Client: The target is acyl carrier protein from Owenweeksia hongkongensis. The site is mostly helical, with hydrophobic side chains among charged ones and adjoining loops.

Target sequence: MSPAEVSEELLKFIQENLVDASLELTSKTDLHNVAGIDSMAMVEIILFIERKFGVSFSDDELNPKIFISVEVLSEAVLTHD

Starting antibody Fv: VH: QVQLVQSGAEVKKPGSSVKVSCKASGGTFYLFVISWVRQAPGQGLEWMGWILPILDKTNYAQKFQGRVIITADESSNTAYMELNSLKSEDTAVYYCAKEELLEVQGDSTNTALVMDIWGQGTMVTVSS VL: DIVLTQTPLSLPVSLGDQASISCRSSQSLLFGKGRTNLHWYLQKPGQSPKLLIYKVSNRASGVPDRFSGSGSGTDFTLKISRVEAEDLGVYFCSQYRYGKPFTFGAGTKLELK

The predicted pose of the binder on its target:
Amino acid sequence: MSPAEVSEELLKFIQENLVDASLELTSKTDLHNVAGIDSMAMVEIILFIERKFGVSFSDDELNPKIFISVEVLSEAVLTHD
Amino acid sequence: QVQLVQSGAEVKKPGSSVKVSCKASGGTFYLFVISWVRQAPGQGLEWMGWILPILDKTNYAQKFQGRVIITADESSNTAYMELNSLKSEDTAVYYCAKEELLEVQGDSTNTALVMDIWGQGTMVTVSS
Amino acid sequence: DIVLTQTPLSLPVSLGDQASISCRSSQSLLFGKGRTNLHWYLQKPGQSPKLLIYKVSNRASGVPDRFSGSGSGTDFTLKISRVEAEDLGVYFCSQYRYGKPFTFGAGTKLELK
């Protein structure tokens, strides 16, 4: 899958389910401080990634830095091995 | 198939503490979201808090903040709820529940986390 | 915290009746592009609660089609088209709006007249 395809799927999921309707989400939007993504929403994102892309992050791979933006999160999905 | 099995009933004195266990089988425990909900006799359901082991995060209802401690032990696939400074009004059945991610009409982008899997409940009686 | 107010608190019925239970939220539960995390649970005597309906109107697996949910914003309704003995128990609405605590309504006891 391409970076654009992963990013597009993540943006759609987050925009439709996890942020206020007034927010225009982009791949660079600060997910915590601007989009208001809380801990439960992060878990929904992780579960969505597992179901959609077949990627399961270990405890060691999960840290707040991968949730900075959709761009960073997409990179984490694509480089997961 | 995920199942949640809780520890047995407890009788406690006022001022003491109780720690209820919730052992999970099936699934990938560190990805679980475990909520704790209590129900006093003849009363409604009261959400106490949850733990998200994957993020090492807890969130407590304001009413219980400072008295409740929710933890998880990934080596035993067990979540715990400890309630301190017990009072008679803490007499209740305590449930653990796992959140499930359910899709609306098979749409992976239209989902909800809901408490779909519940433990059997643990009766805690606080009496002098 | 978002308060859910259920009415009635007790609903006496005869088998075969229609039943209607209301859940009113102190704040709008609308979020995102129409996402509304309003759920219904049934607790039968001596049992753990069981999920009945999620996201306003979606029946959980194994739930008969005589159960339906509707509503938006702050006002939500659970209906049972023809009450059967297995439907007796206490019905709870619940909500989660991201950034706020999870809450339940006080419950509605569906019982025989």

How does the antibody sit there?

Consultant: All structures and binding effects here are predictions from assessing modelled interfaces, not measurements. HC and LC mark the antibody's heavy and light chains, unprefixed residues are the target's, and numbering is sequential along each chain. The HC loops cover Met40, Val43 and Leu47 and reach Arg51, while the LC loops meet Gln15 through Val19, Asp38 and Glu44.

Client: What does the first trial, LC R35K, do?

Consultant: It is predicted to be tolerated, with no real change, so the starting design remains the baseline. Either long, positive side chain rests against Asn17 from CDR-L1, which may explain their similar showing.

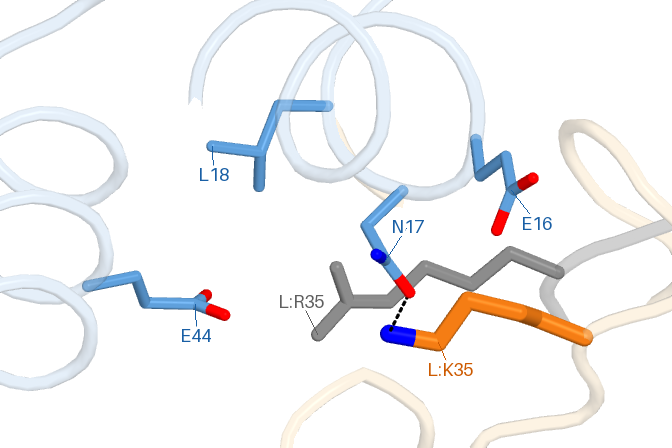
LC R35K is shown with Asn17 and Glu44, the old side chain gray, the new one orange and target residues blue. Only one of the repeated predictions is pictured each time, with dashes for its possible hydrogen bonds; the text follows the consensus of the predictions, so the two can differ.

Client: And LC F31K, in the same loop?

Consultant: That comes out behind in the prediction. The phenylalanine lies against Leu18 and Val19, whereas lysine keeps only Val19. A charged chain probably covers this hydrophobic pair less well than a ring.

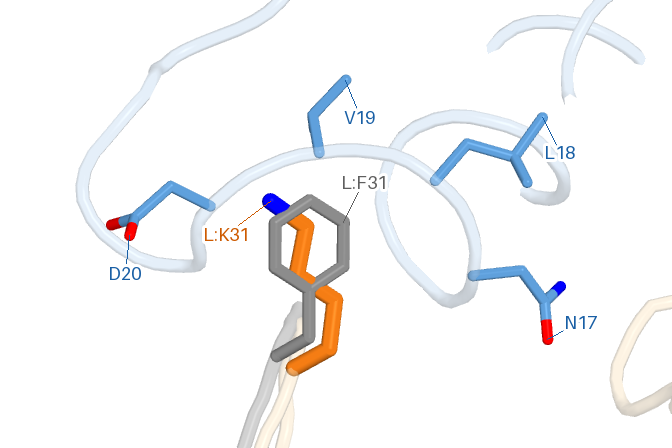
LC F31K is shown with Leu18, Val19 and Asp20.

Client: What about HC S108P, in CDR-H3?

Consultant: It is expected to help and becomes the baseline. Serine and proline both merely graze Phe13 and Phe48, so direct contacts do not explain the gain. Elsewhere, HC Glu99 picks up Met40, while contacts with Ser39 and Lys12 drop away. Proline restricts the backbone and may steady a useful loop shape.

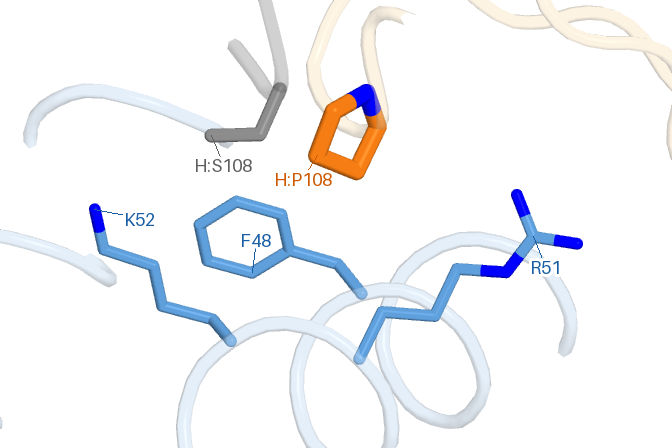
HC S108P is shown with Phe48, Arg51 and Lys52.

Client: How does HC L101Q fare on that baseline?

Consultant: It is predicted to be damaging. The CDR-H3 leucine sits against Leu47. Glutamine keeps that contact and adds hydrogen bonds to Glu44 and Arg51, but HC Glu103 loses its packing against Arg51 and LC Tyr96 its hydrogen bond to Asp38. The new bonds may not repay those losses and the cost of taking an amide out of water.

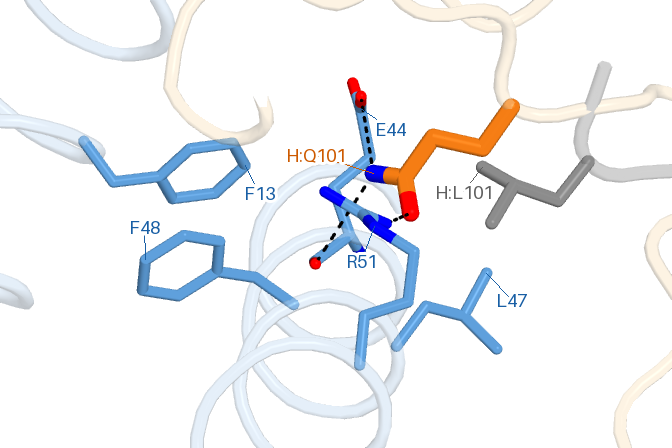
HC L101Q is shown with Glu44, Leu47 and Arg51.

Client: What happens with HC Y30H, in CDR-H1?

Consultant: This substitution is expected to hurt. Tyrosine contacts Leu62 and hydrogen-bonds to Glu50 and the Phe57 backbone. Histidine only brushes Asp59, apparently lacking the reach for those partners.

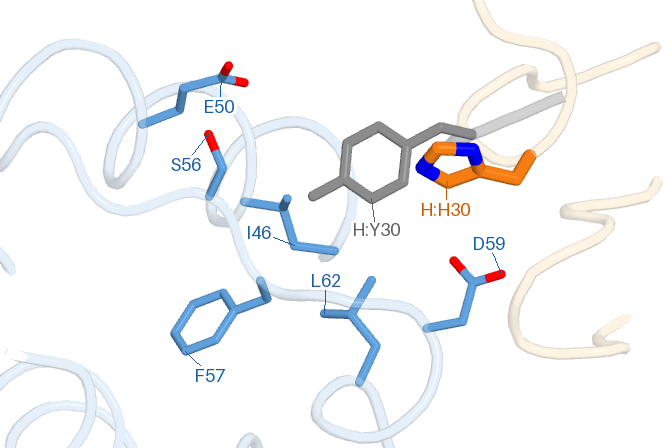
HC Y30H is shown with Glu50, Phe57, Asp59 and Leu62.

Client: And LC G32N, in CDR-L1?

Consultant: It comes out far behind in the prediction. Glycine makes only glancing contact, while asparagine meets Glu16 and Ala21 and hydrogen-bonds to the Gln15 backbone. However, LC Lys33 loses its backbone hydrogen bond with Glu16, and LC Arg35 its packing against Asn17. Adding a side chain probably disturbs the loop's close fit.

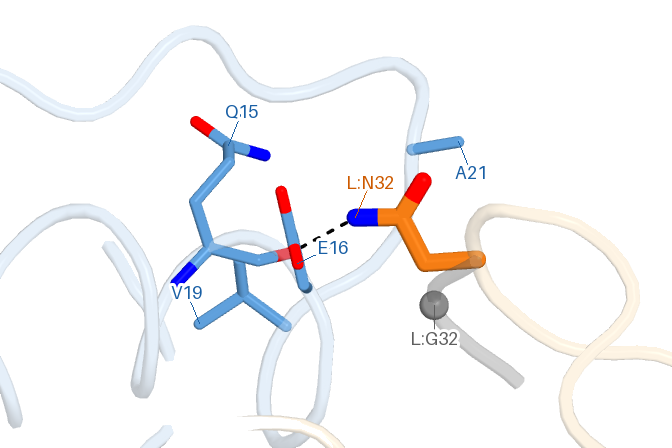
LC G32N is shown with Gln15, Glu16 and Ala21.

Client: What does LC R97S do in CDR-L3?

Consultant: The prediction puts it behind the baseline. Arginine just skims Asp20, and serine has no lasting target contact. Such slight contact explains little, though a positive charge near that aspartate may be useful.

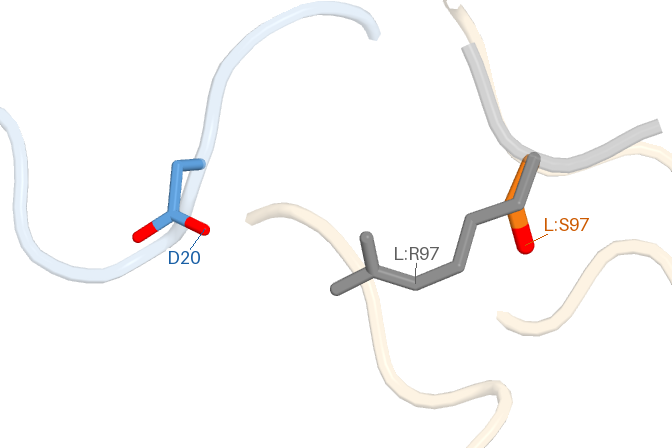
LC R97S is shown with Asp20.

Client: How about HC L55V, in CDR-H2?

Consultant: It is expected to hurt. Leucine reaches Leu62, whereas valine only grazes Ser39. The shorter side chain seems unable to span the gap to its hydrophobic partner.

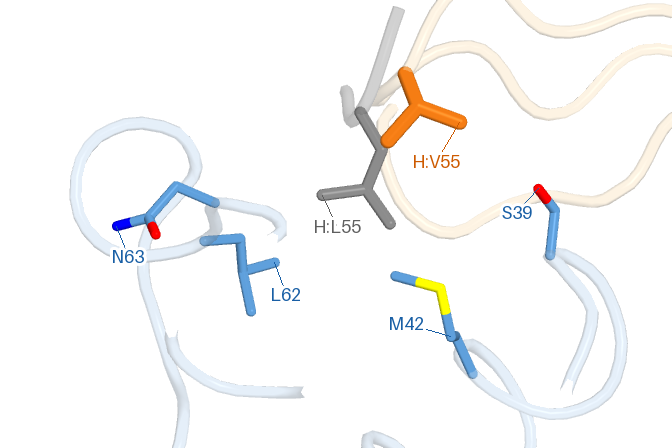
HC L55V is shown with Ser39, Met42 and Leu62.

Client: What comes of the HC Y30I trial?

Consultant: It is predicted to be damaging. Isoleucine settles against Asp59, giving up tyrosine's contacts with Glu50, Phe57 and Leu62. Together with the histidine result, this suggests the position needs the long ring and its hydroxyl.

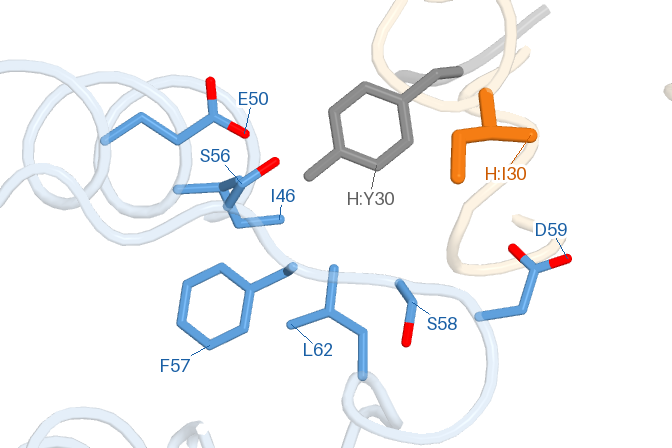
HC Y30I is shown with Glu50, Phe57, Asp59 and Leu62.

Client: And LC F102W, in CDR-L3?

Consultant: That falls behind in the prediction. Phenylalanine touches Met40, but tryptophan finds no stable partner. LC Tyr96 and LC Gly99 also lose hydrogen bonds to Asp38, although CDR-H3 gains contacts with Lys12 and Phe13. The larger ring may shift how the antibody sits.

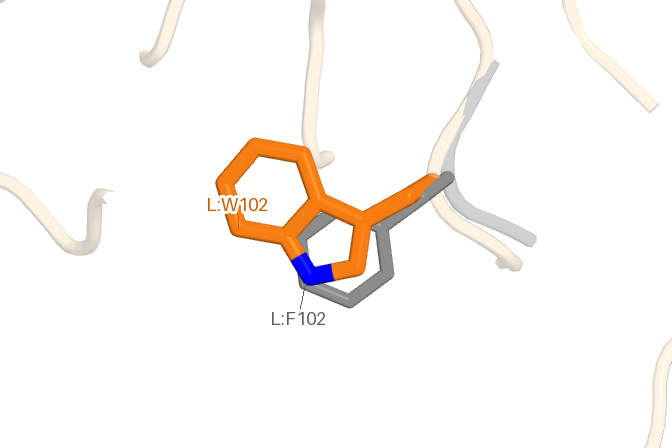
LC F102W is shown with the old binder laid onto the new pose.

Client: What about LC F31W?

Consultant: This substitution is expected to hurt. Both rings lie against Leu18, Val19 and Asp20, so the contacts leave the result unexplained.

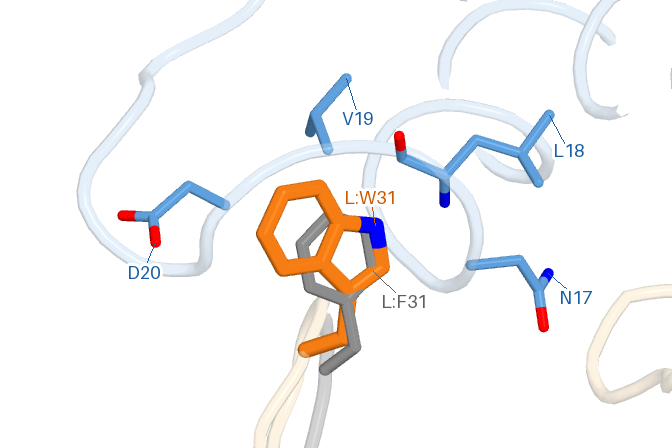
LC F31W is shown with Leu18, Val19 and Asp20.

Client: How does HC L113G, in CDR-H3, turn out?

Consultant: It is predicted to be damaging. Leucine fits against Met40, Val43 and Glu44, while glycine scarcely reaches Met40. CDR-H2 gains contacts with Ser39 and Val43, but these apparently cannot replace the hydrophobic bulk removed from the middle of the site. HC Tyr30 also loses its hydrogen bond to Phe57.

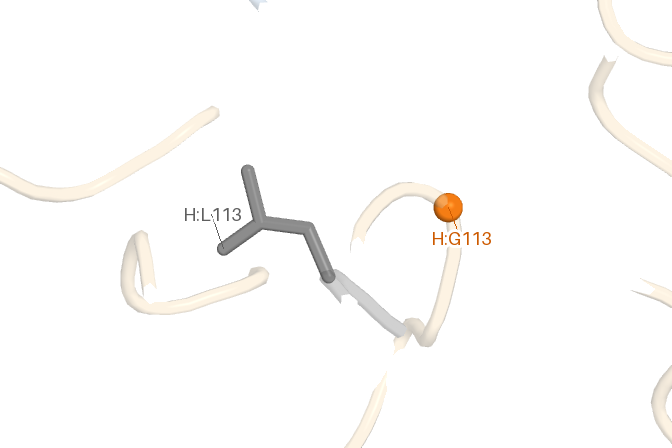
HC L113G is shown with the old binder superimposed on the new pose.

Client: And HC L52V, in CDR-H2?

Consultant: It is predicted to be advantageous and joins HC S108P in the baseline. Valine keeps leucine's contact with Val43 and adds Ser39. Nearby, HC Trp50 gains contact with Asp38 and a hydrogen bond to Ser39, which HC Lys57 now also touches, though LC Gly99 loses its backbone bond to Asp38. The smaller residue may let its neighbours draw closer to the helix.

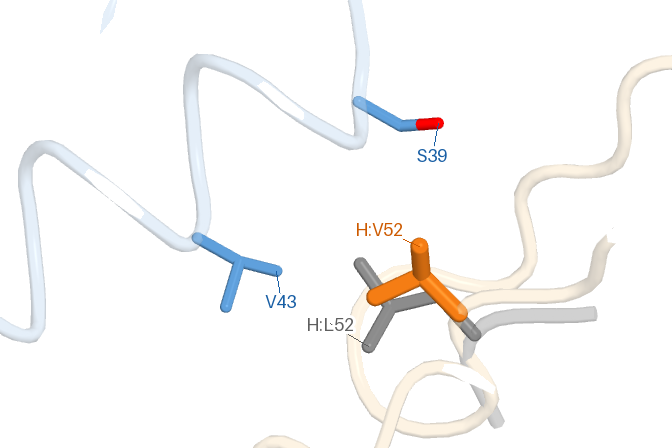
HC L52V is shown with Ser39 and Val43.

Client: What does HC V52W do at that position?

Consultant: It is expected to hurt badly. Tryptophan keeps Val43 but trades Ser39 for Met42 and Ile46. Meanwhile, HC Val33 leaves Met40, HC Trp50 leaves Asp38, and HC Tyr30 loses its hydrogen bond to Glu50. With valine ahead of leucine and tryptophan far behind valine, space here appears limited.

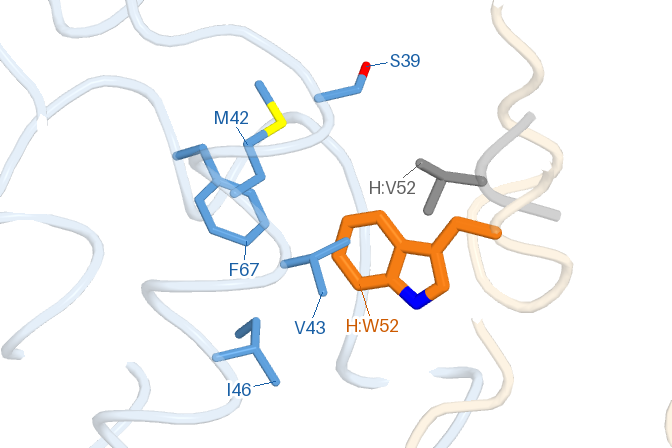
HC V52W is shown with Ser39, Met42, Val43 and Ile46.

Client: And HC L55F?

Consultant: It comes out about level in the prediction, so the baseline keeps leucine. Leucine contacts Met42, Leu62 and Asn63, while phenylalanine contacts Met42, Ile46, Pro64 and Phe67. That new packing may be offset by HC Tyr30 losing Glu50 and HC Leu31 losing Leu47.

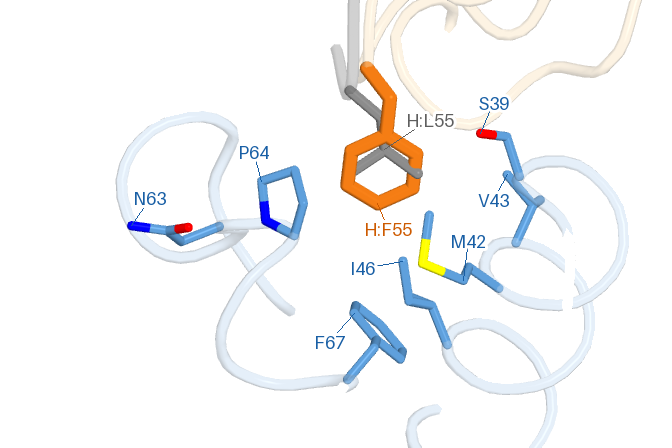
HC L55F is shown with Met42, Ile46, Pro64 and Phe67.

Client: Which design is best overall?

Consultant: HC S108P + HC L52V, which comes out far ahead of the start in the prediction, with a confidently modelled interface.

Its sequence: VH: QVQLVQSGAEVKKPGSSVKVSCKASGGTFYLFVISWVRQAPGQGLEWMGWIVPILDKTNYAQKFQGRVIITADESSNTAYMELNSLKSEDTAVYYCAKEELLEVQGDPTNTALVMDIWGQGTMVTVSS VL: DIVLTQTPLSLPVSLGDQASISCRSSQSLLFGKGRTNLHWYLQKPGQSPKLLIYKVSNRASGVPDRFSGSGSGTDFTLKISRVEAEDLGVYFCSQYRYGKPFTFGAGTKLELK

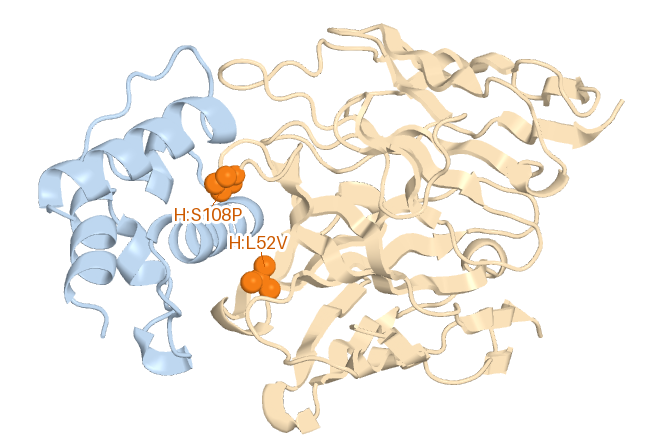
The whole final complex is shown with the target pale blue, the binder pale orange and the side chains of HC S108P + HC L52V as orange spheres.

Client: What does this target want from a binder?

Consultant: The predictions favor hydrophobic cover for Met40, Val43 and Leu47, notably from HC Leu113, HC Leu101 and LC Phe102, with LC Phe31 over Leu18 and Val19. Around that core, they favor HC Tyr30 bonding to Glu50 and Phe57, and keeping LC Arg97 near Asp20. The modelled interface also pairs HC Glu103 with Arg51, LC Tyr96 with Asp38 and LC Tyr98 with Glu44, though no trial substitutes these.

For fit, they favor a compact valine at HC 52, proline at HC 108 and glycine at LC 32. HC 55 accepts leucine or phenylalanine, and LC 35 arginine or lysine. They disfavor tryptophan at HC 52, LC 31 or LC 102, shortening HC Leu55 or HC Leu113, and polar replacements that add hydrogen bonds at the expense of neighbouring contacts.